# Mutational notes on a minibinder for a DUF600 domain-containing protein

A helical phenylalanine stood out in the binding site on this DUF600 domain-containing protein from Bacteroidota. Side chains from three helices of the 89-residue starting minibinder gathered around it, and the site extended to a lysine-rich patch nearby.

Target sequence: MSHFDNEFQKYLAELVETGFEFVNNNSEEVDAVYIIGLIESGYFYKVFYEINGYLVKSHKVNEVSDMQYDISHEKAFGMLSKGNQVLKSIEELFENEGREVPVMLKLSYHPKTDKFNSDFCYDKTFTGHKTKTAQDVYEEWFVELKG

Starting binder: DEFLKFLVLIIKEFIEILKELSKNKTKEELKILIRNFFNQFSEFIDDDDDDDDDYEFFEEIKQKFLNYLDKYDVSSAIEYIEDYLKKLQ

Predicted starting complex, target first:
């Protein structure tokens, strides 16, 4: 595997690890960790969880959990800030290699089966749109996953 | 306040990104970046029950950033944002 491939896979793993750590790496009740990363004139990192069969946003994990995860502002902002830092590293990696930077990364990790999937998009999602924001892109994906 | 100190560090990191991007972005593009940054964290702040003071503080900072960009040229607005943040510490 090339140096680029090794570094990219390491950053993707960091994005997943950052999200999974927020729920204490709890493979007993966490069925899936879904990560969206936007690198579209900035960095926007968000995580969804499937817990006990329910898809929830990060701030709502305790509504469906058998646990009481730490969802304090410090813990949550730490996760989002770390995610943004990893997205910035990914952008720098692609730029340093002369590669087109993906504007969107969608990742899924299923702890119980150790399955990982990634999807990358290079088409602008909200840039140039008068009313669409990164938040809107994230909300669209959450609705799509929920079915 | 430990959360205030943590929040200021996160915003300082964002200001460095904003300064870099300001070299090639319009005021309107920078305002979009500011909104996206702050909205990213809003679900945790707005979620309930925790602390209305944290929500008010976060919203105040966001509005200051946006207002400075409305009122001043880009370089001046960034200086005012930095000065405002410095006063919070």

All structures, and the effects of all mutations, were computed rather than measured. Each round was compared with the parent sequence, meaning the best design up to then. Mutations always refer to the binder.

## Round 1: I10S, N36S and Q40N

In helix 1, I10 lay against target F77 and S81. In helix 2, N36 hydrogen-bonded to the backbone of target A134, while Q40 contacted target F44 and L80 and hydrogen-bonded to Y45, K46 and N84. In summary, the prediction was a large setback. No reliable complex emerged. Shortening three contacting side chains probably removed too much, though none could be blamed individually.

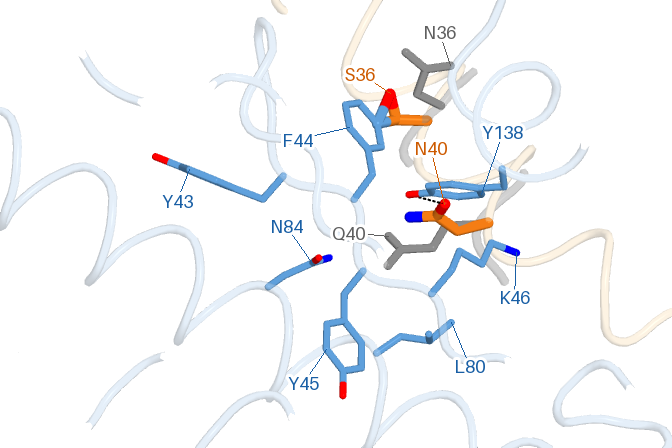
Q40N and N36S near target F44, Y45, L80 and N84, with old side chains gray, new ones orange and target residues blue. Each close-up shows one of several predicted models, with close polar atoms joined by dashes; some don't hold up in repeat predictions, and the text doesn't count them.

## Round 2: N36L, N39R and D47Y

N36 contacted target A134, N39 grazed target K46 and Q135, and loop residue D47 touched target H59 and paired with K60. The predicted outcome was a large loss of affinity. Without a dependable pose, the cause was uncertain, although leucine cannot make asparagine's side-chain hydrogen bond and tyrosine cannot form a salt bridge.

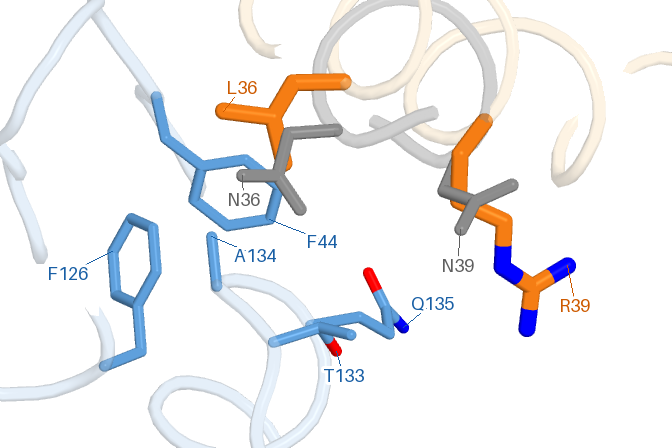
N36L and N39R near target T133, A134 and Q135.

## Round 3: E2Y, E43T and D47Q

E2 brushed target E74, and D47 paired with target K60. E43, in helix 2, formed salt bridges with target K46 and K57, hydrogen-bonded to Q135 and Y138, and lay against H59. We judged this set a loser for predicted binding. Y2 gained a hydrogen bond to target E74, but T43 kept only a hydrogen bond to target K46, and Q47 only the H59 contact. The lost charge pairs plausibly outweighed the gain.

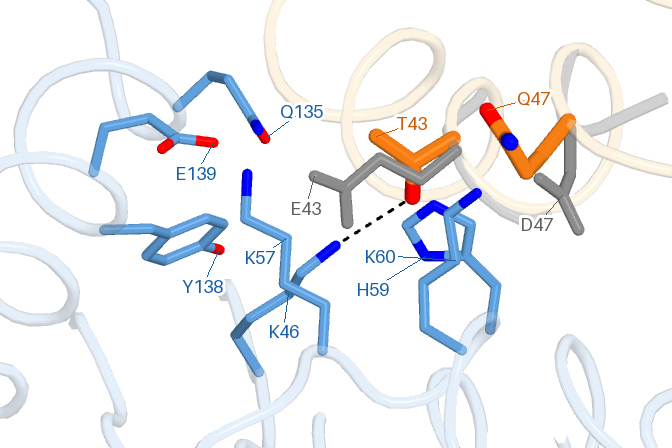
E43T and D47Q near target K46, K57, H59 and K60.

## Round 4: I32Q

I32, in helix 2, made glancing contact with target F126. Our calculations indicated that I32Q was neutral toward complex formation. Glutamine rested more fully on F126, but E43 lost its hydrogen bond to target Q135 and D47 left target H59, perhaps offsetting this. The parent sequence was retained.

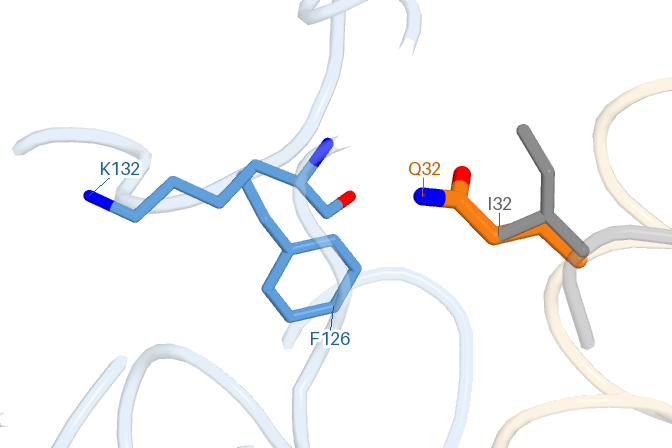
I32Q beside target F126 and K132.

## Round 5: Q40Y

Q40 sat against target F44 and L80, with hydrogen bonds to target Y45, K46 and N84. Per the model, binding after Q40Y moved sharply downward. The binder could not be placed with confidence, suggesting that a rigid aromatic ring was too bulky for this space.

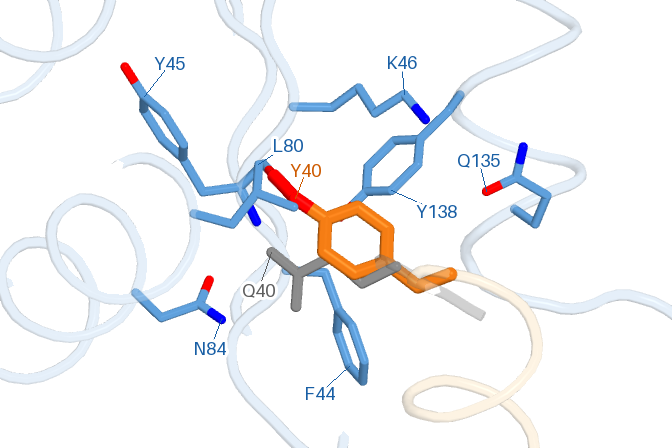
Q40Y among target F44, Y45, K46, L80 and N84.

## Round 6: E2S

E2, near the binder's N terminus, only skimmed target E74. On this prediction, E2S would make binding no different. Serine had no persistent target contact, consistent with a peripheral position, and the mutation was not kept.

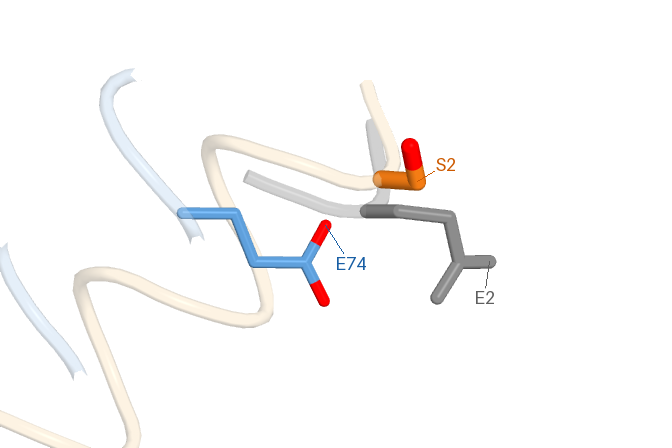
E2S near target E74.

## Round 7: K25N, N36Y and F44N

Loop residue K25 grazed target S41, and N36 contacted target A134. Binder F44, in helix 2, nestled among target F22, S58, H59, A76 and L80. The calculations amounted to a major setback, with no trustworthy pose. Replacing the enclosed phenyl ring with a small amide was a likely cause, but bulk at position 36 could also have contributed.

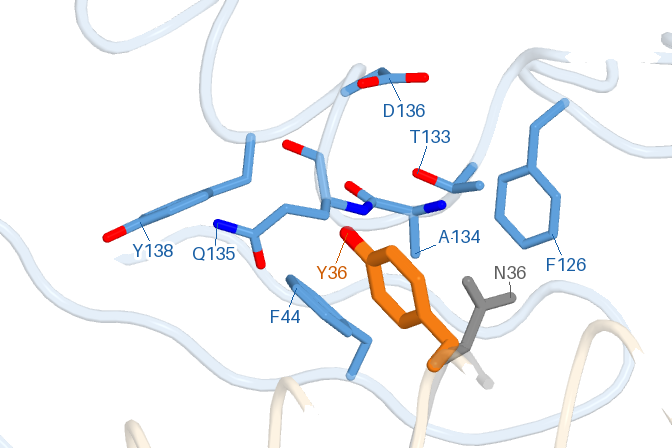
N36Y, overlaid on the earlier design's pose, near target F126, T133, A134 and Q135.

## Round 8: K25I, Q40I and I45L

K25 lay at the edge of target S41, Q40 combined packing with hydrogen bonds, and I45, in helix 2, touched target F77. The predicted outcome was essentially no change in affinity. I25 had no stable contact, L45 shifted to target H73, and helix 1 rearranged its contacts. I40 lost the hydrogen bonds to target Y45 and N84 but still met target F44 and L80, so filling that space may have mattered more than polarity. The parent sequence stood.

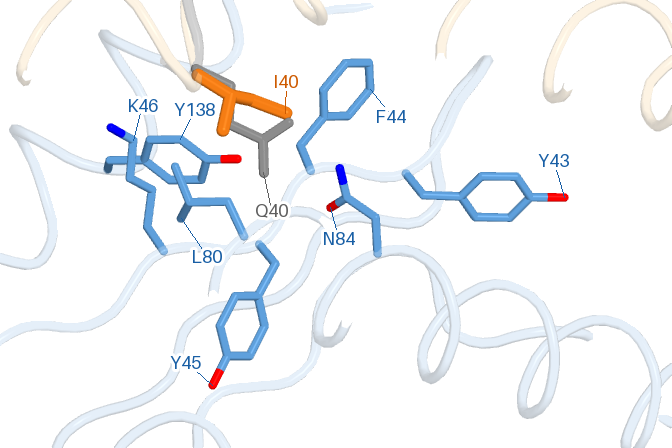
Q40I among target F44, Y45, L80 and N84.

## Round 9: F41S

F41, in helix 2, covered target F77 and L80. We rated F41S a loser for computed binding. Serine scarcely reached either residue, and binder F3 also lost contact with target F77. This hydrophobic patch apparently needed a larger nonpolar partner.

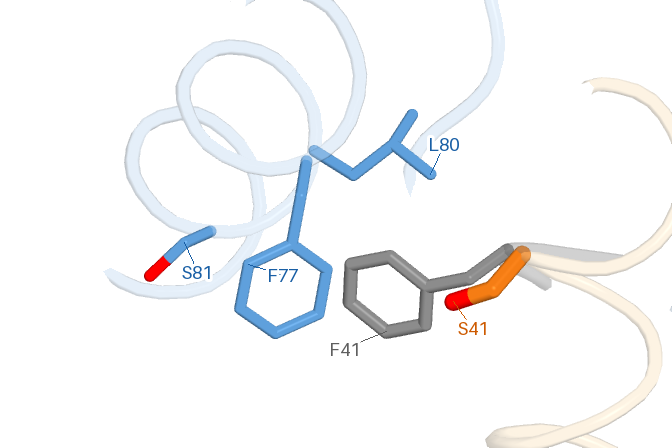
F41S opposite target F77, L80 and S81.

## Round 10: N39Y

N39, in helix 2, only just reached target K46 and Q135. Our calculations indicated that N39Y strongly favored complex formation. Tyrosine lay against target T133 and Q135, and binder F6 gained contact with target H73. The ring probably covered surface that asparagine was too short to use. This variant became the parent sequence.

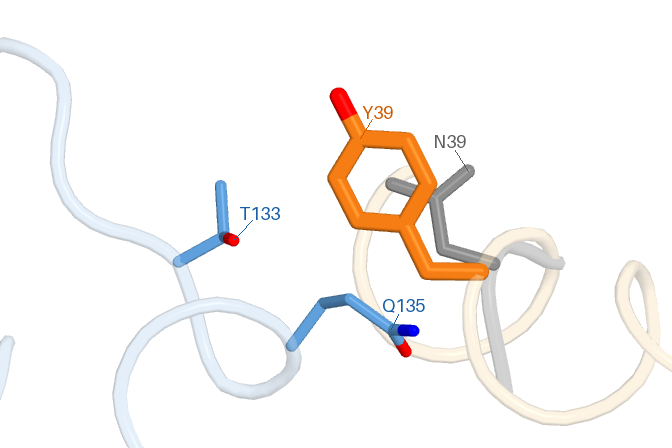
N39Y beside target T133 and Q135.

## Round 11: I10V, E43R and F44Y

I10 touched target F77, E43 bridged target K46 and K57, and binder F44 filled the pocket lined by target F22, A76 and L80. Modelled binding moved far downward, and no credible pose remained. Arginine facing two lysines and a hydroxyl entering a largely nonpolar pocket were both plausible causes, but were not separated.

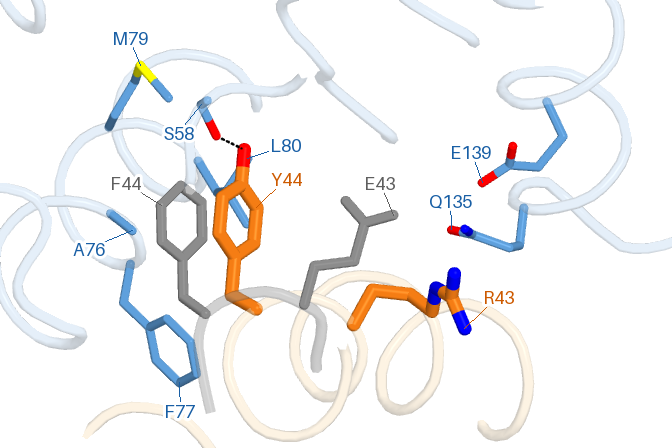
F44Y and E43R near target A76, L80, Q135 and E139.

## Round 12: E43K

E43 paired with target K46 and K57 but also lay near the like charge of target E139. On this prediction, E43K would make binding much weaker. No convincing complex was obtained. Repulsion from the two lysines presumably exceeded any attraction to E139.

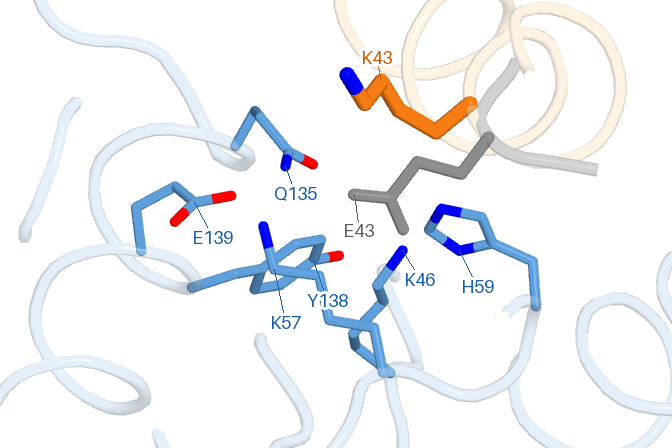
E43K near target K46, K57 and E139.

## Round 13: E20V

E20, in helix 1, formed a salt bridge with target K88. The predicted result was a setback. Short, uncharged valine made no lasting target contact, and binder F6 left target H73, suggesting that this outlying charge pair helped position the helix.

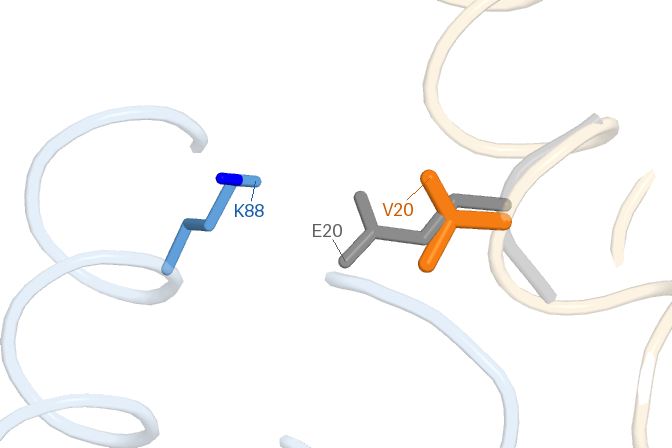
E20V opposite target K88.

## Round 14: I32Q, L33V and D47E

I32 brushed target F126, its neighbor L33 rested on target S41, and D47 paired with target K60. The predicted outcome was a gain of affinity. Q32 settled against target F126 and V33 kept the S41 contact, while E47 lost the salt bridge and only skimmed target H59 and K60. These contacts did not explain the gain, and I32Q alone had been neutral in an earlier background. All three mutations entered the parent sequence.

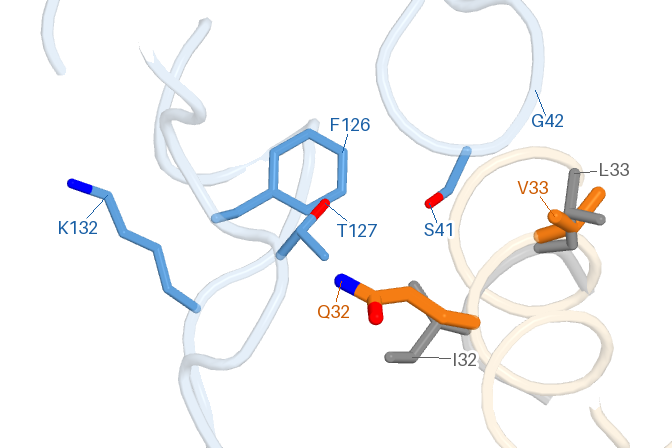
L33V and I32Q near target S41, G42 and F126.

## Round 15: E43Q

E43 still engaged target K46, K57, H59, Q135 and Y138. We considered E43Q a heavy loser for predicted binding. Glutamine kept the H59 contact and hydrogen-bonded to target K46, but both salt bridges and the bonds to target Q135 and Y138 disappeared, and binder Y39 left target T133. Because glutamine nearly matches glutamate in shape, the negative charge appeared to be the decisive feature.

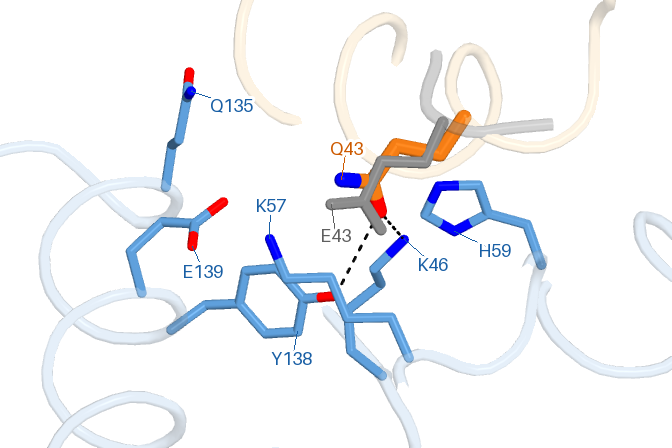
E43Q among target K46, K57, H59, Q135 and Y138.

## Round 16: K62M

K62, in helix 3, had no regular contact with the target. Our calculations indicated that K62M neither favored nor disfavored complex formation. Methionine likewise stayed clear of the interface, which probably explained the result, and it was not adopted.

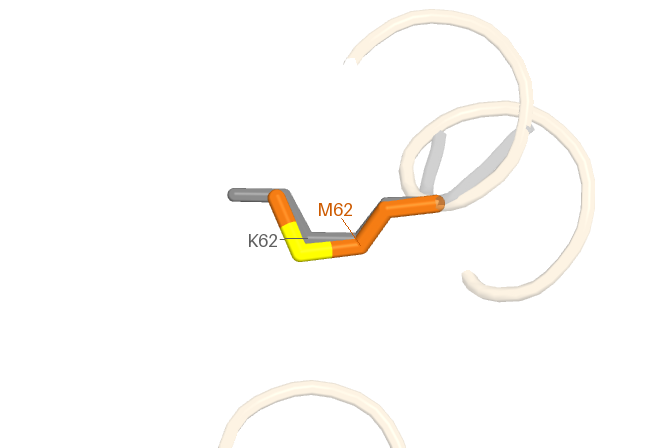
K62M, with no target residue close enough to be drawn.

## Round 17: D1Q, E20D and Q40D

D1 hydrogen-bonded to target H73, E20 paired with target K88, and Q40 lay against target F44, K46 and L80. Per the model, binding fell steeply, leaving no well-defined pose. A short carboxylate beside the nonpolar residues at position 40 may have been costly, although the other two mutations also altered contacting residues.

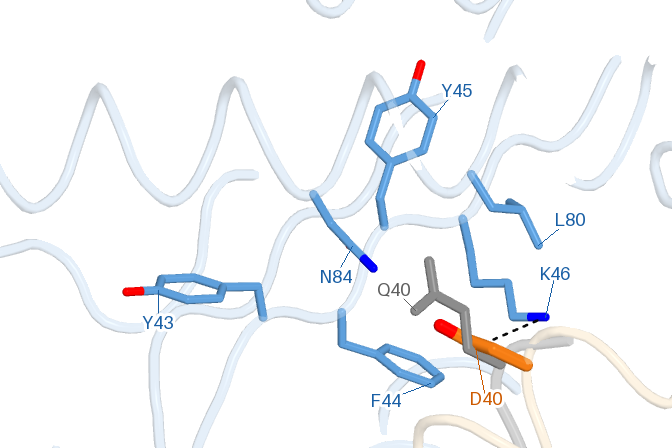
Q40D among target F44, K46, L80 and N84.

## Round 18: I17L, R35I and F57Y

I17, in helix 1, touched target Y43, whereas R35 in helix 2 and F57 in helix 3 had no consistent target contacts. On this prediction, the set would make binding weaker. L17 still met target Y43, I35 grazed target T133, and Y57 remained off the interface. Binder E13 lost a hydrogen bond to target S81, but the contacts offered little further explanation.

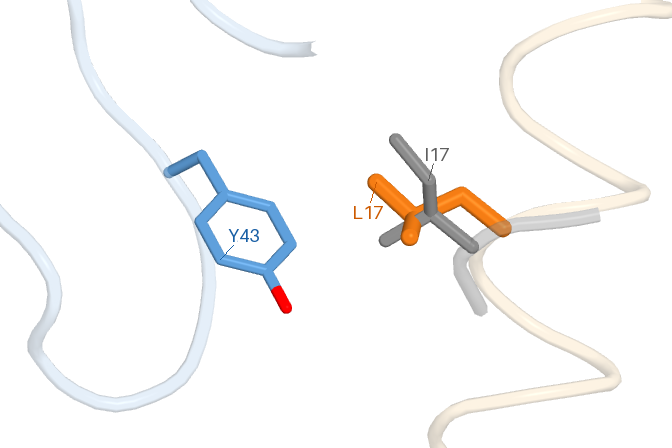
I17L beside target Y43.

## Round 19: E20F, Q40S and D53P

E20 paired with target K88, Q40 reached target L80, Y45 and N84, and D53, in helix 3, lay off the interface. In summary, the model showed a severe setback. F20 lost the salt bridge, S40 retained only target F44 and a backbone bond to K46, and binder N36 lost its hydrogen bond to target A134. P53 made no contact but may have disturbed its helix, so the loss could have had several sources.

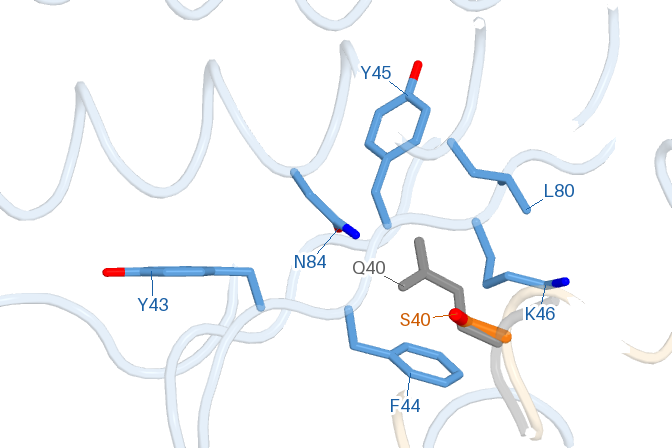
Q40S near target F44, Y45, K46, L80 and N84.

## Final design

The best design came from round 14 and carried I32Q, L33V, N39Y and D47E. Its interface was predicted with confidence, and its computed binding was far better than that of the starting binder.

Final binder: DEFLKFLVLIIKEFIEILKELSKNKTKEELKQVIRNFFYQFSEFIDEDDDDDDDYEFFEEIKQKFLNYLDKYDVSSAIEYIEDYLKKLQ

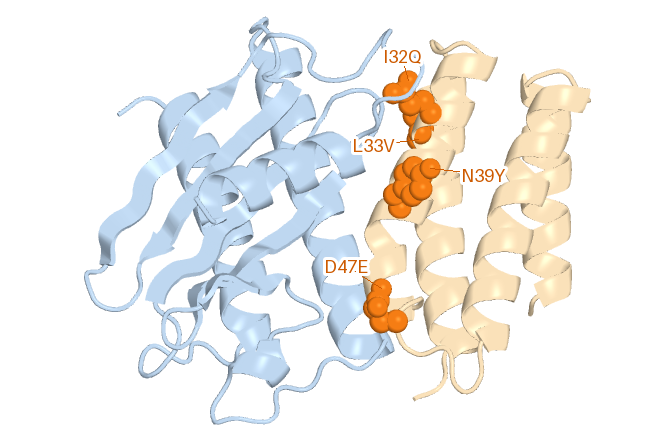
The final complex, with the target pale blue, the binder pale orange and side chains that differ from the start as orange spheres.

## What the predictions favored at this site

Helix 2 carried most of the interface. The predictions favored a glutamate at binder position 43, facing target K46 and K57, a large hydrophobic side chain at 41, over target F77 and L80, and tyrosine at 39, against target T133 and Q135. Position 40 suited a medium-sized residue able to reach target L80: glutamine or, in one combination, isoleucine. Designs with shorter polar residues or tyrosine there fared badly.

Phenylalanine at 44 and asparagine at 36 also appeared worth keeping, although both were changed only alongside other mutations. In helix 1, the favored design had nonpolar F3, F6 and I10 around target F77 and glutamate at 20 opposite target K88. Positions 2 and 62 tolerated the single substitutions tried.

The calculations argued most clearly against neutralizing or reversing the charge at 43, crowding position 40, shrinking 41 to a small polar residue, and giving up the salt bridge at 20.